Side-chain replacements in a minibinder against the mRNA interferase RelE/StbE

Target, RelE/StbE from Pseudomonadota: MVALGYVTPMKQVTYTRAAIKTLRRMPANVSVRIVEKVNAYAADPASQANNVTALSGREGIRLRVGDWRVIMDDGTVLAVLEIGPRGGIYK

Starting binder, 67 residues: DEDDIKEQAEFFLRILTYMYKNQGGKVSKDLAKKIFNAMKEEARANDGELTTQAAAAIFEKLVKEAQ

Folding the sequences together gives this model.
Amino acid sequence: MVALGYVTPMKQVTYTRAAIKTLRRMPANVSVRIVEKVNAYAADPASQANNVTALSGREGIRLRVGDWRVIMDDGTVLAVLEIGPRGGIYK
Amino acid sequence: DEDDIKEQAEFFLRILTYMYKNQGGKVSKDLAKKIFNAMKEEARANDGELTTQAAAAIFEKLVKEAQ
Repeated sequence: MVALGYVTPMKQVTYTRAAIKTLRRMPANVSVRIVEKVNAYAADPASQANNVTALSGREGIRLRVGDWRVIMDDGTVLAVLEIGPRGGIYK
Repeated sequence: DEDDIKEQAEFFLRILTYMYKNQGGKVSKDLAKKIFNAMKEEARANDGELTTQAAAAIFEKLVKEAQ
């Protein structure tokens, strides 16, 4: 059995329809990198501290992954809400 | 709804297949279909939602069974 990187304890992660639609439009290597960083945050938020910023004027956090920004709500479940390119409206 | 379930299952199948292939694994067309259907069934049983953990567990289980 080849391990897929999901063996560490981590908070459940869900993706909105909007987030999935955006991820499906990317090349697989790009979307995989985003998923890996989201999972890393879910398992250990401190490991991603340099890539995370609290959203201005709303609840949630923004995770930086290369040229992409991932908007998440870190509650009981880590909910990935939106994904957009750097330089968008996400601050 | 059923379109949402299909989109989630397709997304996770694609991502996990890509990761598995990067590790030297292979996923036949028949195995991919089995995984896809199992992921849809899981989402249906979970109020239309497929979590990363559930998708990964299904993928790993069915890959192991096919070996």

The site on the target included a helical surface running from R17 to N39, a strand from V13 to Y15, and loops near the N-terminus. The binder laid its first helix along the helical surface, while its third helix met the strand and the N-terminal loops. All structures and outcomes here were computed, and none was measured in a laboratory. Each mutant was built on, and compared with, the best design so far, called the reference.

Mutant 1. The replacements D3E and A56T together were predicted to outperform the starting binder. Binder position 3 made no lasting contact as either residue. In the third helix, A56 had rested against target Y6, and threonine brought a hydroxyl that hydrogen-bonded to it. That bond was a plausible source of the gain, although neither change was tested alone. Both were carried forward.

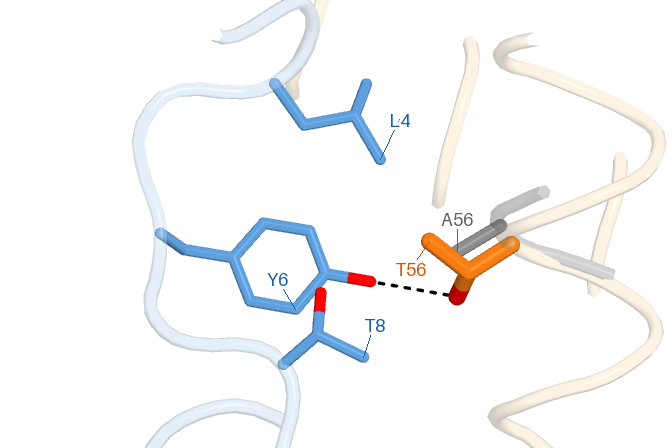
A56T beside target L4, Y6 and T8, with the old side chain in gray, the new one in orange and target residues in blue. Dashes in these pictures mark polar contacts in a single prediction; the description keeps to bonds found in a majority of the models.

Mutant 2. With F12M, predicted binding appeared diminished. F12, in the binder's first helix, had lain against Y15 of the target strand, whereas methionine found no stable partner. A flexible chain was probably a poor substitute for a flat ring against tyrosine.

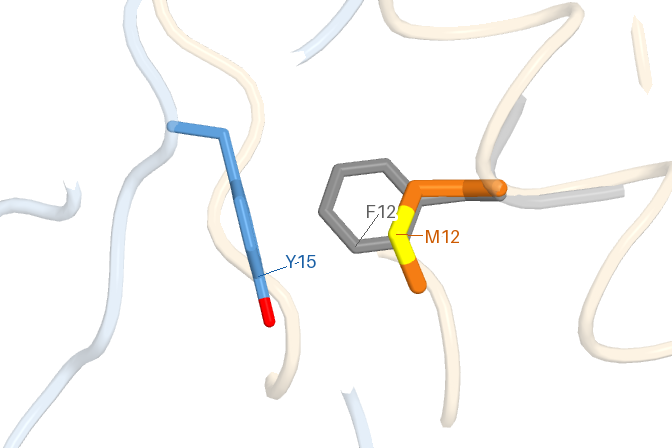
F12M near target Y15.

Mutant 3. Next to the reference, the F11Y mutant was predicted to bind far worse. The binder's F11 had nestled among target I20, L23 and R24, but with tyrosine the complex could not be modelled reliably. The added hydroxyl may have lacked room or a hydrogen-bond partner in this largely nonpolar pocket.

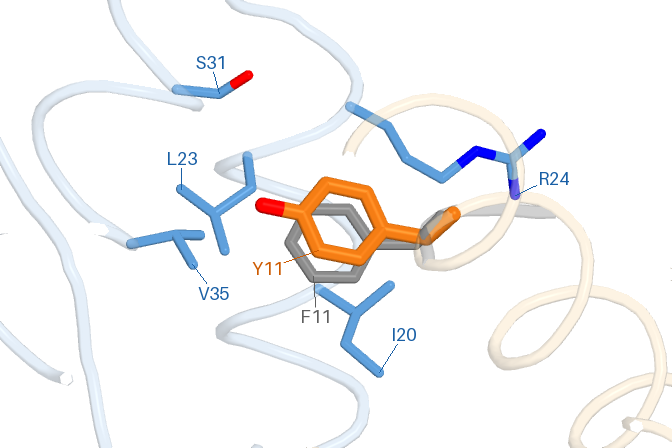
F11Y among target I20, L23, R24, S31 and V35.

Mutant 4. The F59S mutant's computed grip was far looser than the reference's. F59, in the binder's third helix, had covered target L4, and the small, polar serine no longer held on to the target. The ring may also have supported the binder's own core.

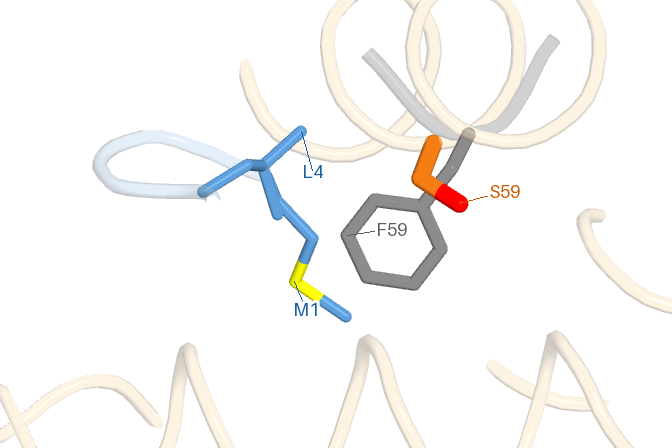
F59S near target M1 and L4.

Mutant 5. The calculations indicated that F11S strongly disfavored complex formation. In place of the ring's contacts with target I20, L23 and R24, there was again no dependable binding arrangement. Serine presumably left the pocket unfilled. Together with F11Y, this suggested a need for both bulk and a nonpolar tip.

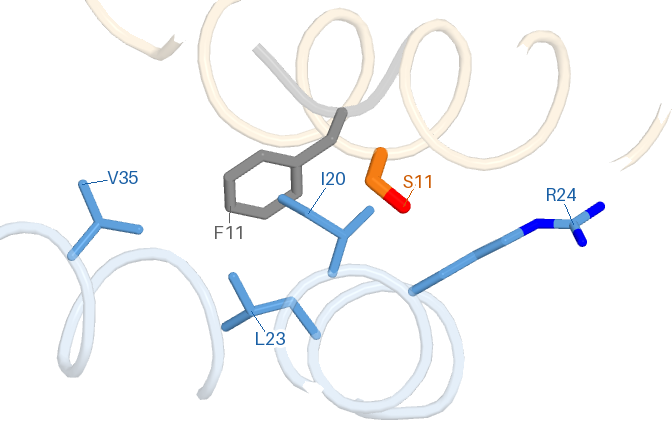
F11S among target I20, L23, R24 and V35.

Mutant 6. I15Y was predicted to hinder binding severely. The binder's I15 had fitted against target S31, V32 and V35. Tyrosine kept the valine contacts and hydrogen-bonded to target Y6, but binder Q8, R14 and Y18 lost contacts with target I20, R24 and N29, respectively. The larger ring probably nudged the first helix out of place, costing more than the new bond repaid.

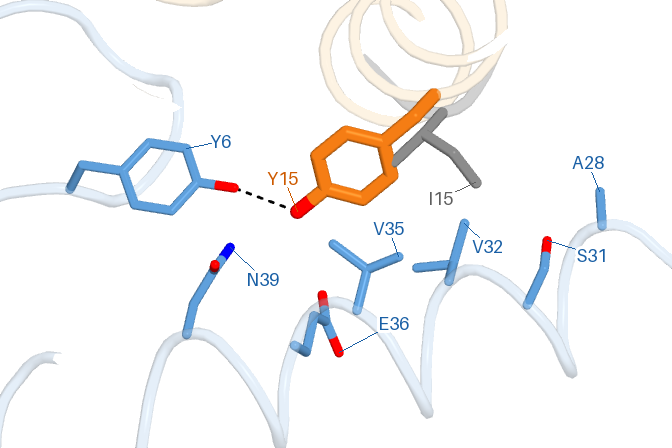
I15Y with target Y6, S31, V32, V35 and their neighbors.

Mutant 7. The replacement R14P fell far below the reference in the predictions. The binder's R14 had hydrogen-bonded to the backbone of target R24 and M26 and leaned on A28. Proline kept none of this, and the salt bridge from binder D1 to target R17 also disappeared. Proline cannot donate hydrogen bonds, and it may have distorted the first helix as well.

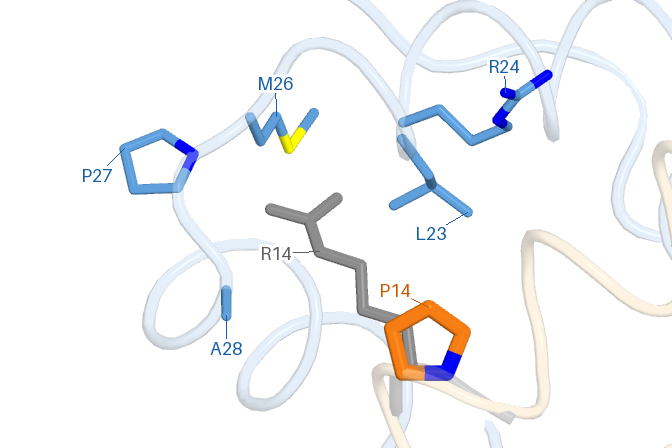
R14P near target R24, M26 and A28.

Mutant 8. In the presence of F12I and E49K, modelled binding appeared greatly diminished. Isoleucine lost the phenylalanine's contact with target Y15, and lysine in the binder's loop only grazed target T14, where E49 had rested. Binder T52 now reached target Y15, but binder R14 lost its bond to the target R24 backbone. The missing ring echoed F12M, though the two replacements could not be weighed separately.

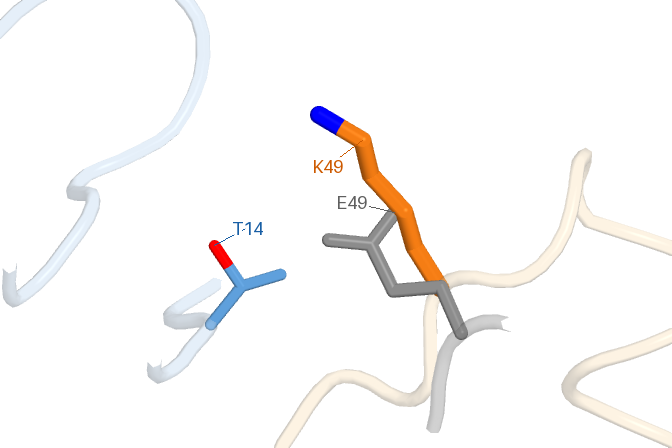
E49K beside target T14.

Mutant 9. Compared with the reference, the M19A mutant was predicted to bind better. M19, in the binder's first helix, had pressed on target Y6 and V32, while alanine merely brushed A3 and L4. Binder I15 and L16 now reached target L4, and contact with target S31 passed from binder I15 to F11. Removing bulk apparently let the target's N-terminal segment settle against the helix. M19A was carried forward.

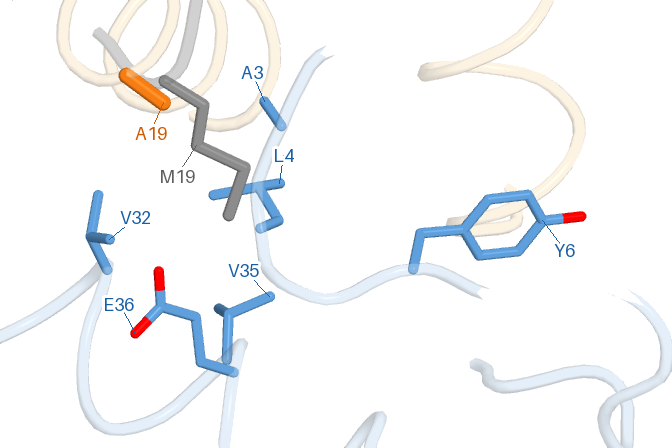
M19A with target A3, L4, Y6 and V32.

Mutant 10. The T51Q mutant's predicted hold on the target was much weaker. T51, in a binder loop, had only skimmed target Q12, V13 and T14, and glutamine made no lasting contact. Binder G48 gained a backbone hydrogen bond to target R17, but the backbone pairing of binder T52 with target V13 was lost, as were the contacts of binder F11 with target S31 and binder Q53 with target Y6. Threonine may have mattered mainly by shaping the start of the third helix.

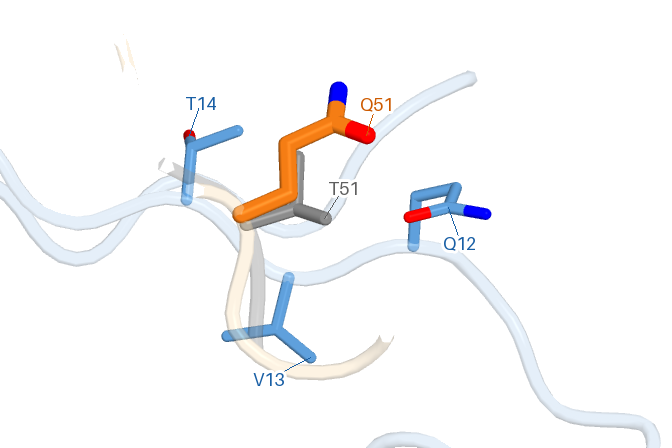
T51Q near target Q12, V13 and T14.

Mutant 11. By calculation, Q23N strongly disfavored the complex. The binder's Q23 had lightly touched target V2 and A3, and the shorter asparagine grazed only A3. Binder F11 lost target S31, and binder I15 lost target L4. These modest shifts did not clearly explain so large a drop.

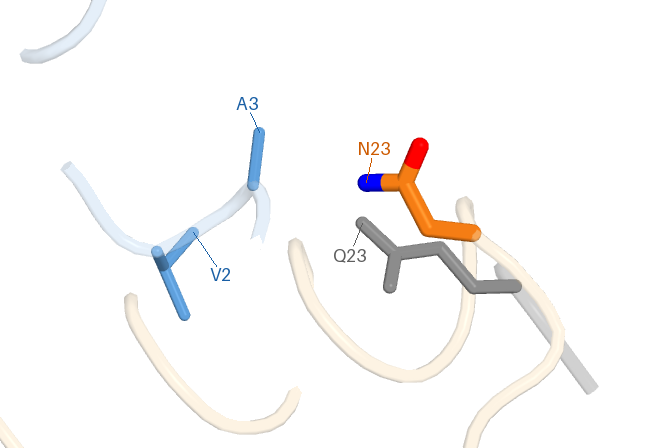
Q23N beside target V2 and A3.

Mutant 12. Together, E7T and I15R were expected to hinder binding greatly. The binder's E7 had formed salt bridges with target K21 and R24, and its I15 had sat against target L4, V32 and V35. The mutant yielded no trustworthy model of the complex. Either removing the acid or forcing a charge onto a nonpolar patch could have been responsible.

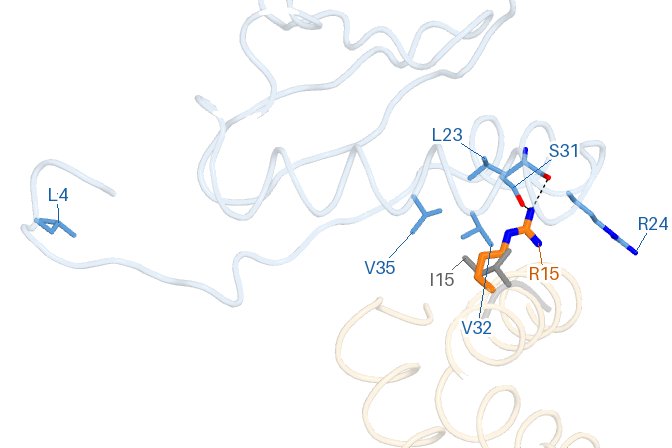
I15R with target L4, V32, V35 and their neighbors.

Mutant 13. The replacement E60Y roughly matched the reference in the predictions. E60, in the binder's third helix, had contacted target M1 and V2 and hydrogen-bonded to the V2 backbone. Tyrosine made no lasting contact, and binder I15 and L16 lost target L4, while binder Q53 lost target Y6. The contacts did not explain why this cost so little, and E60 was kept.

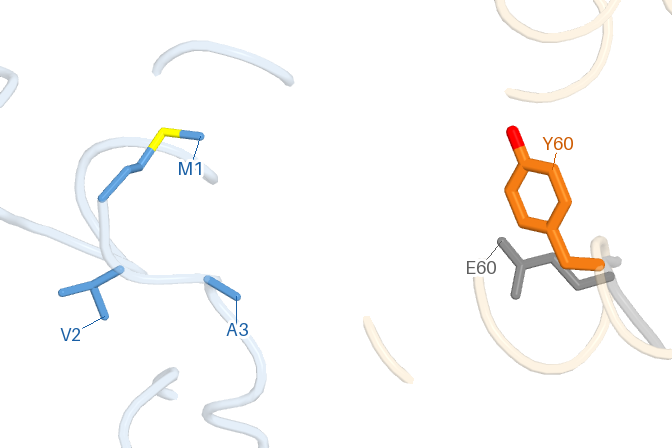
E60Y near target M1, V2 and A3.

Mutant 14. With D4F, predicted binding appeared enhanced. D4, early in the binder's first helix, had formed a salt bridge with target R17. Phenylalanine instead spread over target T16, R17 and I20, and binder E7 took up a salt bridge with R17. Binder Q53 also traded its bonds to the target backbone for one to target Q12. The ring probably buried more nonpolar surface while a neighbor satisfied the arginine's charge. D4F was carried forward.

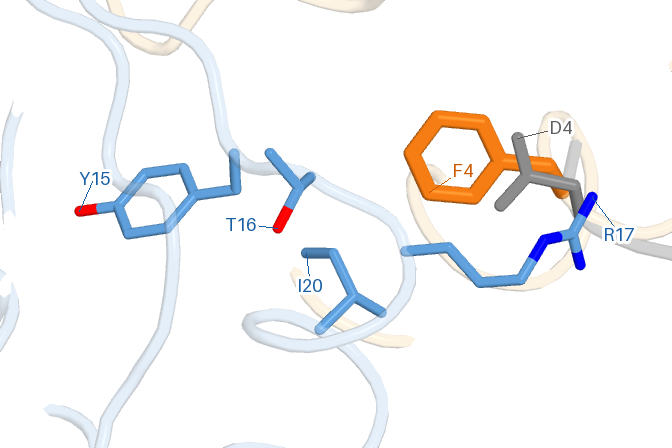
D4F with target Y15, T16, R17 and I20.

Mutant 15. Relative to this reference, the mutant with F4D and E7Q was predicted to bind worse. Aspartate regained the salt bridge to target R17 but gave up T16 and I20. Glutamine still lay against target R24 but could not form salt bridges to it or R17, and binder Q8 lost target I20. Undoing D4F could have sufficed for the decline, so the cost of E7Q remained unclear.

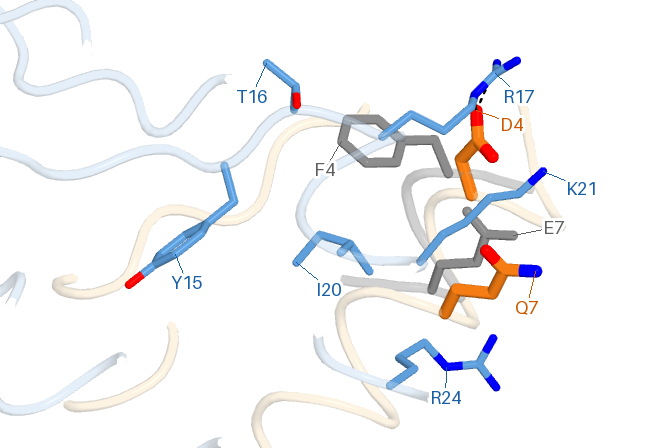
F4D and E7Q with target T16, R17, I20, K21 and R24.

Mutant 16. With F4Y and E49L, the computed grip was about as tight as before. Tyrosine kept target T16 and R17, lost I20 and hydrogen-bonded to the backbone of target Y15. Leucine settled against target T14, which the binder's E49 had only skimmed. Position 4 seemed to accept either aromatic ring, although opposing effects could have cancelled. Neither replacement was kept.

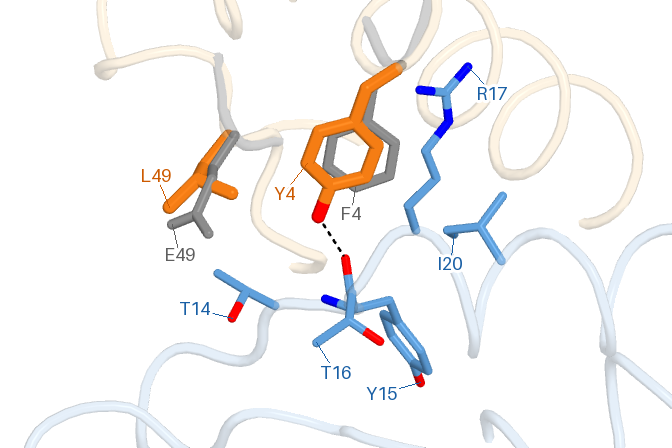
F4Y and E49L with target T14, Y15, T16, R17 and I20.

Mutant 17. E49I was predicted to be essentially neutral for binding. Isoleucine in the binder's loop made fuller contact with target T14 than glutamate had, while binder T51 lost its contact with target Q12. Extra packing at this edge apparently offered no net gain, and the reference stood.

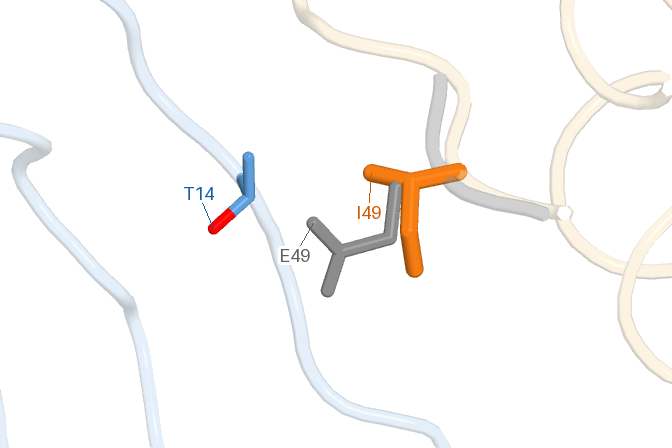
E49I beside target T14.

The best design overall was mutant 14, which carried D3E, D4F, M19A and A56T. It was predicted to bind far better than the starting binder, with a confidently modelled interface.

Final binder: DEEFIKEQAEFFLRILTYAYKNQGGKVSKDLAKKIFNAMKEEARANDGELTTQAATAIFEKLVKEAQ

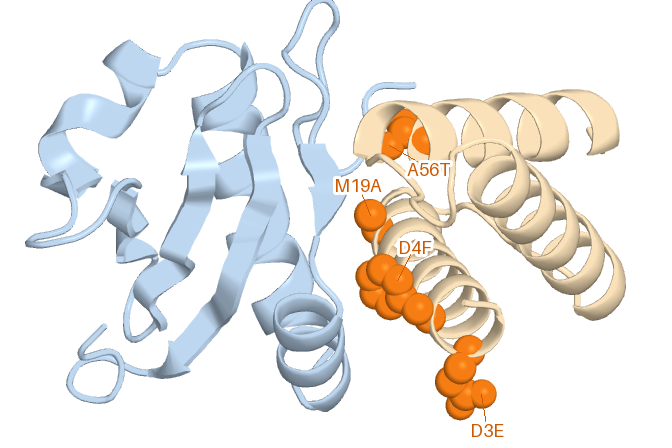
The final complex, with the target in pale blue, the binder in pale orange and side chains that differ from the start as orange spheres.

The predictions favored a first helix with closely fitted nonpolar side chains: phenylalanine at 11 against target I20, L23 and R24, phenylalanine at 12 against target Y15, and isoleucine at 15 against target L4, V32 and V35. They also favored an aromatic ring at binder position 4 over target T16 and R17, and a small residue at 19 that left room for target L4. Around this core, the preferred models had binder acids at 1, 7 and 10 facing target R17 and R24, and binder R14 bonded to the target backbone. Elsewhere on the binder, they retained Q23, F59 near the target's N-terminus, T56 against target Y6, and T51 beside the backbone pairing of T52 with target V13.

The changes to avoid, by these predictions, were a hydroxyl-bearing side chain at binder position 11, loss of the ring at 12 or 59, a bulky ring at 15, proline at 14, a shorter amide at 23 and glutamine at 51. Isoleucine at 49 and tyrosine at 60 were tolerated but brought no predicted benefit.